The surface covered by this nanobody spanned helices, strands and glycine-rich loops of a LysR family transcriptional regulator from the Asgard group, mixing aromatic side chains with basic ones. All structures and binding effects described here were computed, not measured in a laboratory.

Target sequence: MSSSDEVLAKVAPEWKLWLEYDGEYVFGPGAYAILKSIDEEGTITAGAAALDMSYRYAWGIVKDIEKKLGVRILETYRGGNVGGGGAKITPEGRKLMNLFAAAKNKLESATADFRNES

Starting nanobody: QVQLVESGGGLVQAGGSLRLSCAASGFTSDDYYMHWYRQAPGKEREWVAAIDSKDGDTHYADSVKGRFTISRDNAKNTVYLQMNSLKPEDTAVYYCNVEILEEDGEIYSYWGQGTQVTVSA

Structure prediction before any mutation:
């Protein structure tokens, strides 16, 4: 087996995943990470900090998605009634996260056999 | 203490127009989003529109795009919802909501008491 055959045997397919609405990009890995982090941490500020980004940037990403889709994907707690601020993923936000995760899992499964060289 | 007071609701025939107002007070932050929501009897609360305080950027639910316009008057700290081409399906209690960045670095949500809009056929 030639050394070029050894190199080419290690080549494997990769992919990128995003969601579109009306032909426009609306949701990708960054958005998924932000929403997942907010869901786990309970606030936008803590969720953003866990990803080493500003909360204003994270909030802006969420608002851009909401603008493109015309729905809320994240709602905040009422002021004064809960210890500190809080954020909750809406049912629509949950559906987007679930769609992205399901699609990601299918792509990972579809490409897994190509990486099994050793 | 944050207070939001809606006004301008009423009875209107289909095809008509109404302008809702939301007077906001009790906060000093300039980094907030103002929203309109609505809730028809027996249905879940539905988001309608939003406006960003910093750049005036506006967002709309698909069901109201082209018919409703959100705007604000910084001098009066008031947000408006101009509702044109009203349909019976627009009948609901309309709520004002604000999301405010407060001094502790967190974002808080506050609600008004609502104003009734009724659109007759």
């Amino acid at each position: 087996m030639s050394s070029s055959d050894e190199v080419l045997a290690k080549v494997a397919p990769e992919w990128k995943l995003w969601l579109e609405y009306d032909g426009e990009y609306v949701f990708g890995p960054g958005a998924y990470a932000i929403l997942k982090s907010i869901d786990e941490e309970g606030t936008i500020t803590a969720g953003a900090a866990a990803l080493d980004m500003s909360y204003r940037y994270a909030w802006g990403i969420v608002k851009d998605i909401e603008k493109k889709l015309g729905v809320r994907i994240l709602e905040t707690y009422r002021g004064g009634n809960v210890g500190g601020g809080g954020a909750k993923i809406t049912p629509e936000g949950r559906k987007l996260m679930n769609l992205f995760a399901a699609a990601k899992n299918k792509l990972e499964s579809a490409t897994a056999d190509f990486r099994n060289e050793s | 203490q944050v207070q939001l007071v809606e006004s301008g609701g009423g009875l209107v025939q289909a095809g008509g127009s109404l302008r809702l107002s939301c007077a906001a007070s009790g906060f000093t932050s300039d980094d907030y989003y103002m929203h309109w929501y609505r809730q028809a009897p027996g249905k879940e609360r539905e988001w309608v529109a939003a406006i960003d305080s910093k750049d005036g950027d506006t967002h709309y639910a698909d069901s109201v795009k082209g018919r409703f316009t959100i705007s604000r008057d910084n001098a009066k700290n008031t947000v408006y919802l101009q509702m044109n081409s009203l349909k019976p399906e627009d009948t609901a209690v309309y709520y004002c909501n604000v999301e405010i960045l407060e001094e502790d670095g967190e974002i808080y949500s506050y609600w008004g008491q609502g104003t009734q809009v009724t659109v007759s056929a």

Residues are numbered sequentially along each chain, not by an antibody scheme. Each variant was made from, and compared with, the template, meaning the best design up to that point. All mutations were in the binder.

## Variant 1: D57G, S109I

After D57G and S109I, the binder was predicted to bind more loosely, and no reliable complex emerged. D57 in CDR2 had formed a salt bridge with target K67, which glycine cannot make. S109 in CDR3 had paired its backbone with target Y77 and G79, where branched isoleucine may have fitted poorly.

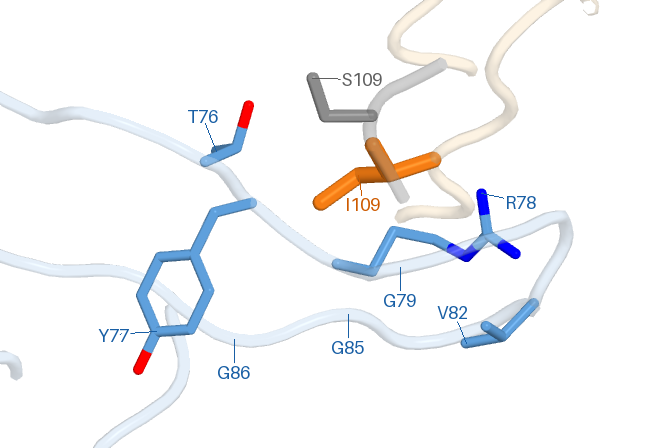
S109I near target T76, Y77, R78 and G79, with the old side chain gray, the new one orange and the target blue. Dashes in these pictures mark polar contacts in a single prediction; the description keeps to bonds found in a majority of the models.

## Variant 2: E99F

Introduced alone, E99F was a predicted setback, leaving the binder's placement uncertain. E99 in CDR3 had made salt bridges with target K63 and R72 and a hydrogen bond to T76. Phenylalanine offers neither, so this basic site probably needed the carboxylate.

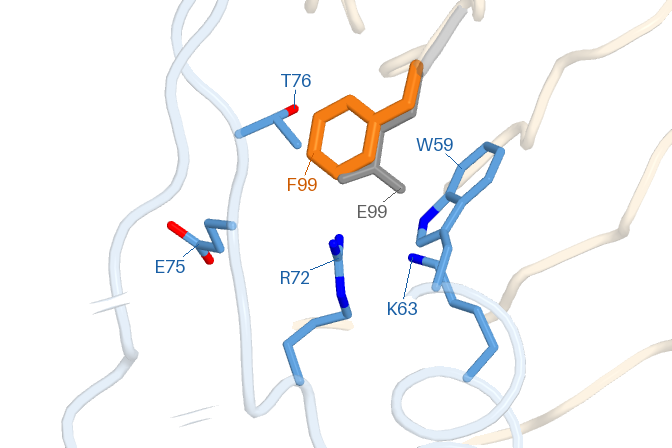
E99F overlaid on the template's pose, near target W59, K63, R72 and T76.

## Variant 3: D31Y, I107V

D31Y with I107V was a computed improvement and became the template. In CDR1, Y31 traded a salt bridge with target R56 for packing against R56 and W59. In CDR3, the smaller V107 kept target I44 and W59 while exchanging Y55 for T76. Binder L101 also gained R56 and W59, suggesting closer packing around this helix.

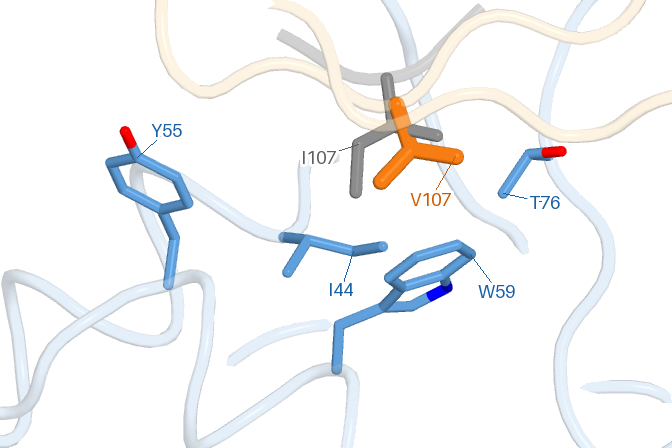
I107V among target I44, Y55, W59 and T76.

## Variant 4: L101R, Y108A

With L101R and Y108A, both in CDR3, the binder was predicted to bind much more strongly, and both were carried forward. R101 kept target Y55 but gave up R56 and W59. A108 only grazed the target, whereas tyrosine had leaned on G79 and G84.

Binder Y31 gained a hydrogen bond to the target's R56 backbone, S109 gained one to T76, and V107 shifted from T76 to Y55, while G105 lost its bond to T45. The loop may have settled better, though neither mutation could be credited alone.

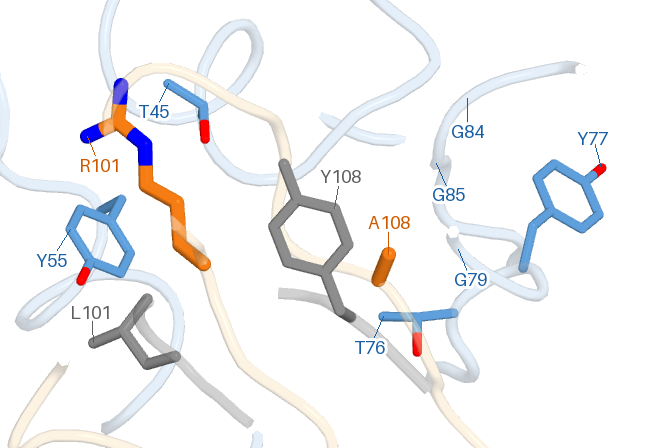
Y108A and L101R near target Y55, Y77, G79 and G84.

## Variant 5: H35D, V107M

H35D with V107M sharply reduced modelled affinity and gave no dependable pose. H35 in CDR1 had lain at the fringe of target K63 and R72, yet a complementary charge there did not rescue the pair. Methionine may have been too long for V107's pocket between target I44, Y55 and W59.

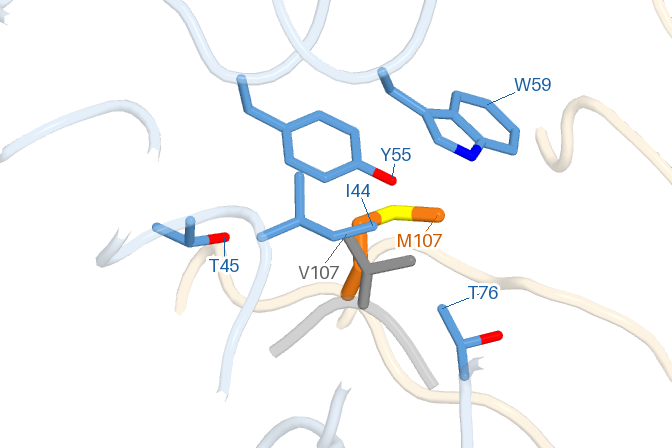
V107M beside target I44, Y55 and W59.

## Variant 6: E106R, A108H

After E106R and A108H, predicted binding was far looser, with the complex unresolved. E106 in CDR3 had hydrogen-bonded to target T43 and T45, and arginine reversed its charge. Histidine also returned bulk to position 108, beside the target's glycine-rich loop.

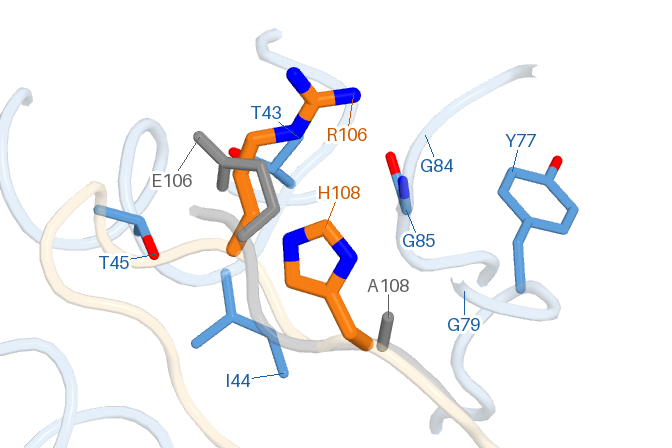
E106R and A108H overlaid on the template's pose, near target T43, T45, G79 and G85.

## Variant 7: G105L, S109R

G105L with S109R was a major predicted setback, with no trustworthy docking. G105 in CDR3 had only brushed target T45. S109 had hydrogen-bonded to target T76 as well as pairing with the Y77 and G79 backbone, a close fit that arginine could plausibly disrupt.

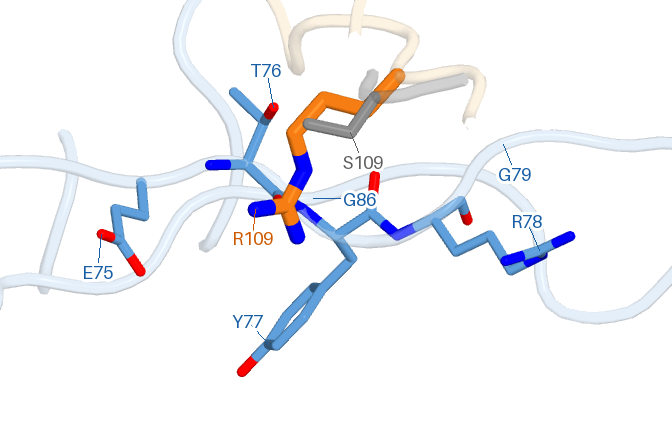
S109R overlaid on the template's pose, near target T76, Y77, R78 and G79.

## Variant 8: Y33I, G105T

Y33I with G105T fell far behind the template in the calculations and yielded no credible complex. Y33 in CDR1 had rested against target W59 and K63, and isoleucine lacks its ring and hydroxyl. Threonine may also have restricted the loop at 105.

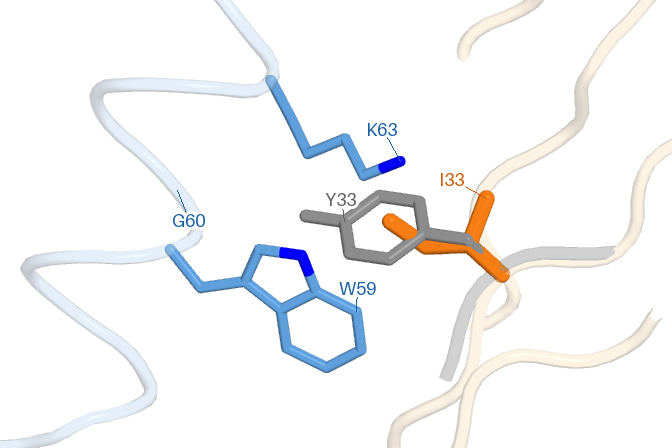
Y33I overlaid on the template's pose, near target W59, G60 and K63.

## Variant 9: Y31D, S109A

With Y31D and S109A, the binder was expected to bind much more weakly, and its position was uncertain. Aspartate removed the ring that had lain against target R56 and W59, while alanine removed the hydroxyl beside target T76. Either loss could have contributed.

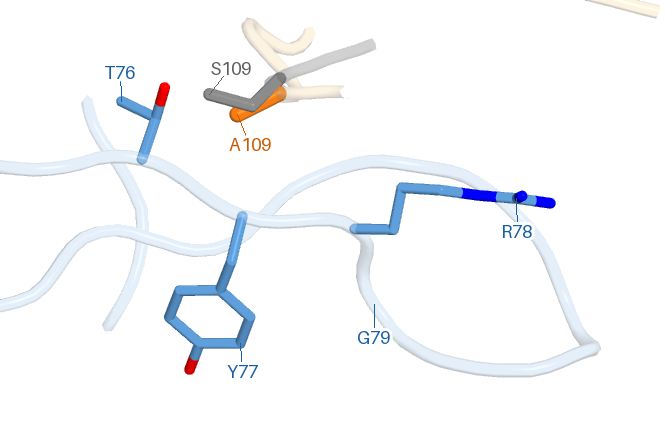
S109A beside target T76, Y77, R78 and G79.

## Variant 10: S29W, S109Y

S29W with S109Y greatly lowered predicted affinity, without a settled pose. S29 in CDR1 had been marginal to target Y55 and R56. Tyrosine kept a hydroxyl at 109, but probably held it too far out to replace serine's bonding to target T76.

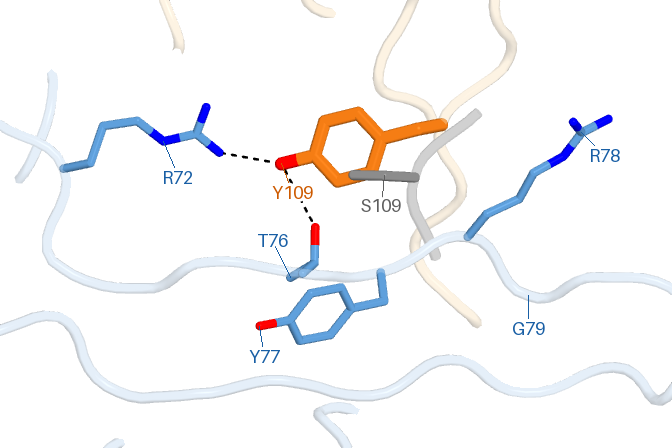
S109Y near target R72, T76, Y77 and R78.

## Variant 11: D57Y, V107L

After D57Y and V107L, the binder was expected to hold far more loosely, and could not be placed reliably. Tyrosine gave up the charge pairing with target K67. Leucine remained hydrophobic but branches farther from the backbone than valine, perhaps a poor shape between target I44 and W59.

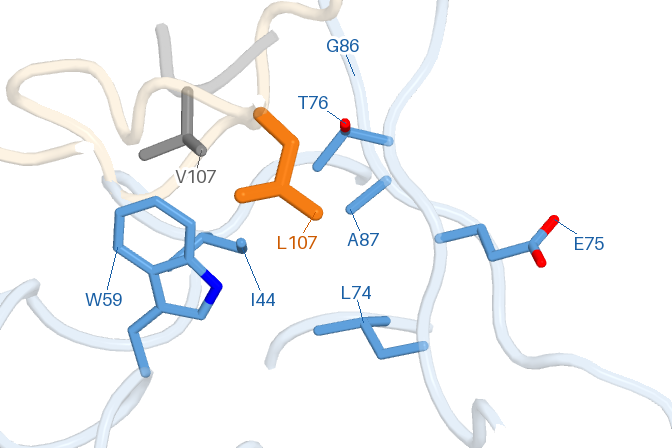
V107L overlaid on the template's pose, near target I44, W59 and T76.

## Variant 12: D57Y, S109Q

D57Y with S109Q was a large computed setback, with no convincing complex. The salt bridge to target K67 was again forfeited, and glutamine, although polar, was perhaps too long for serine's place against target T76.

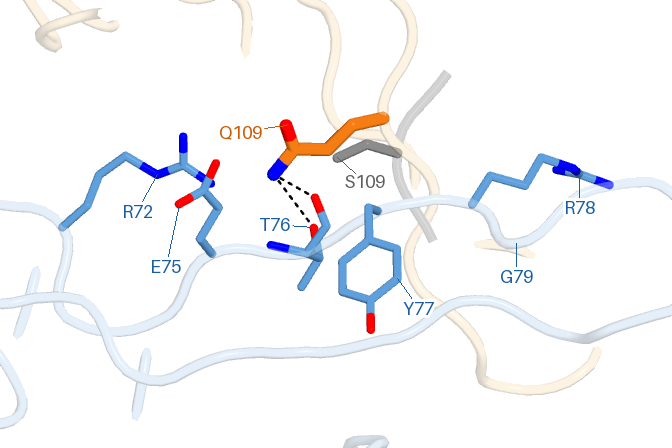
S109Q near target E75, T76, Y77 and R78.

## Variant 13: Y31W, D57P

Y31W with D57P was a steep predicted regression, leaving the pose in doubt. Tryptophan kept an aromatic face for target R56 and W59 but lacked tyrosine's hydroxyl. Proline removed the acid facing target K67 and may have distorted CDR2.

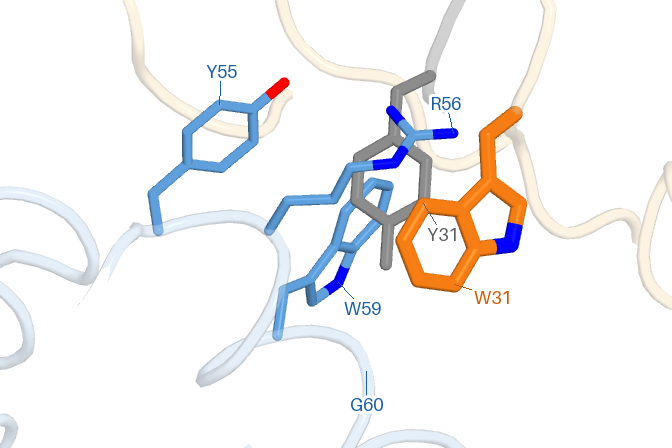
Y31W near target Y55, R56, W59 and G60.

## Variant 14: Y31W, V107A

With Y31W and V107A, modelled binding was much weaker and no pose was dependable. Alanine probably underfilled the pocket at target I44, Y55 and W59, although tryptophan at 31, shared with the previous variant, could also have been responsible.

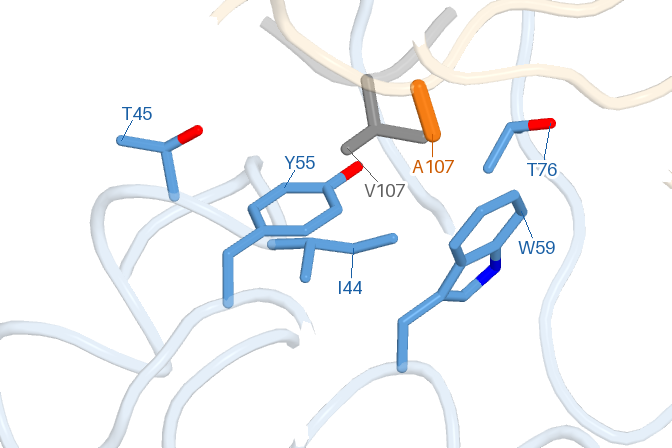
V107A among target I44, Y55, W59 and T76.

## Variant 15: R101L, V107I

R101L with V107I strongly reduced predicted affinity and left the docking unresolved. Both restored starting residues that had contacted target Y55, so neither was inherently incompatible with the site. Their fit probably depended on the rest of the binder, which now included Y31 and A108.

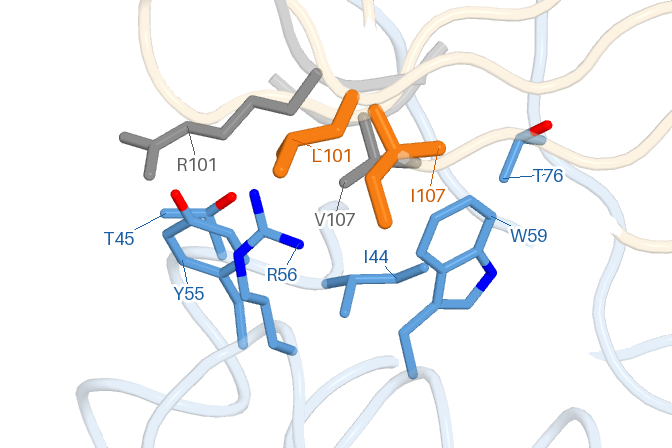
V107I and R101L near target I44, Y55, R56 and W59.

## Variant 16: E106D

After E106D, the binder was predicted to bind more tightly, and this became the template. Aspartate kept the hydrogen bonds to target T43 and T45 while losing contact with G85, and binder V107 regained target T76. The shorter acid may have made the same bonds with less flexibility to surrender.

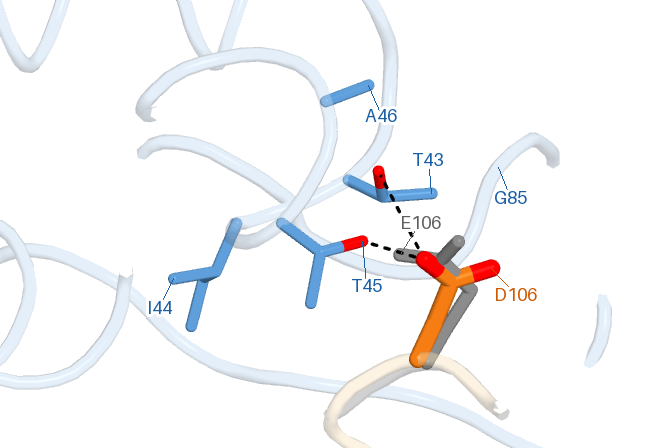
E106D beside target T43, I44, T45 and G85.

## Variant 17: Y33F

Y33F was a severe predicted setback. The ring still lay against target W59 and K63, but framework Y37 lost a hydrogen bond to target E75, and binder R101 lost contact with T45. The hydroxyl appeared to matter, though the local contacts did not explain why.

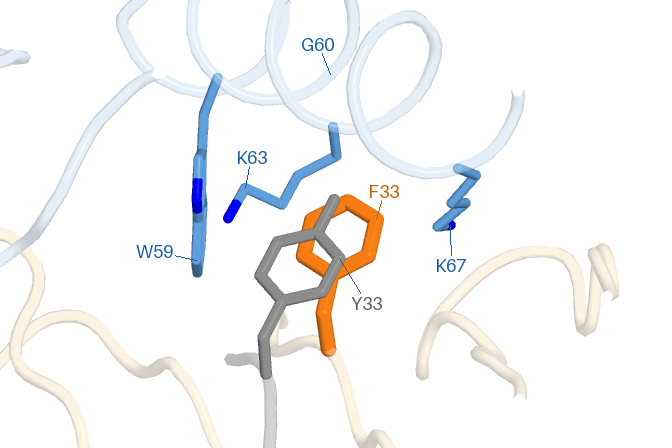
Y33F beside target W59, G60, K63 and K67.

## Variant 18: H59W, G105E

H59W with G105E was a computed improvement, and both were kept. In CDR2, histidine had contacted target E66 and K67, whereas tryptophan lay against K67 alone. E105 only skimmed target G84. Binder D52 gained a salt bridge with K67 and D106 regained G85, while R101 lost T45. Better enclosure of the lysine may have helped, but the mutations were not separated.

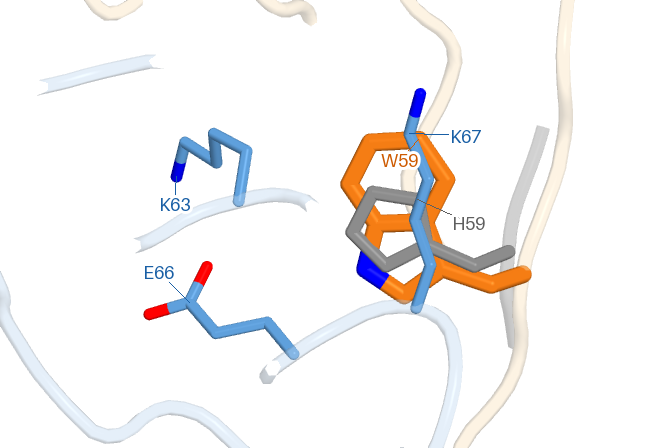
H59W near target K63, E66 and K67.

## Variant 19: Y31R, D106S

With Y31R and D106S, the binder was predicted to bind much more weakly. R31 put positive charge beside target R56, as did binder R101, and binder D30 lost its salt bridge there. S106 left target T43 and T45 for G84 and G85, while binder E99 lost target W59 and the T76 backbone. New hydrogen bonds from binder R101 and E105 apparently did not offset the repulsion and lost anchoring.

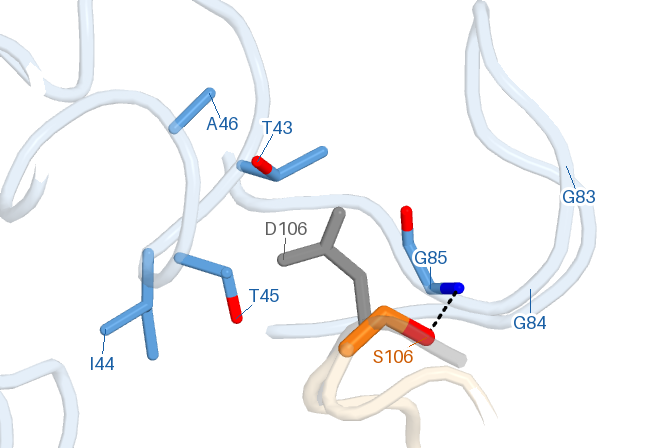
D106S near target T43, T45, G84 and G85.

## The resulting design

Variant 18 was the best overall, with a confidently modelled interface and far better predicted binding than the start. It carried D31Y, H59W, L101R, G105E, E106D, I107V and Y108A.

Final sequence: QVQLVESGGGLVQAGGSLRLSCAASGFTSDYYYMHWYRQAPGKEREWVAAIDSKDGDTWYADSVKGRFTISRDNAKNTVYLQMNSLKPEDTAVYYCNVEIREEDEDVASYWGQGTQVTVSA

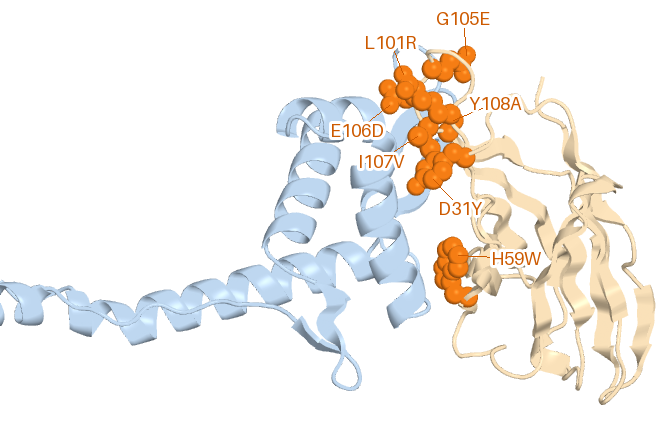
The final complex, with the target pale blue, the binder pale orange and side chains that differ from the start as orange spheres.

## What the target wanted

The predictions favored acids facing the target's basic residues: binder E99 at K63 and R72, D52 and D57 at K67, and D30 at R56. They also favored tyrosines at binder 31 and 33 against target W59, with W59 of the binder against target K67. Framework Y37 and W47 completed the contact around target R72.

In CDR3, the favored arrangement was R101 against target Y55, a short acid at 106 for T43 and T45, valine at 107 in the hydrophobic pocket, a small residue at 108, and serine at 109 for T76.

Single mutations argued most directly for keeping E99's charge, Y33's hydroxyl and aspartate over glutamate at 106. Paired mutations argued, less certainly, against replacing D57 or S109, resizing V107, or adding positive charge at binder 31 beside target R56.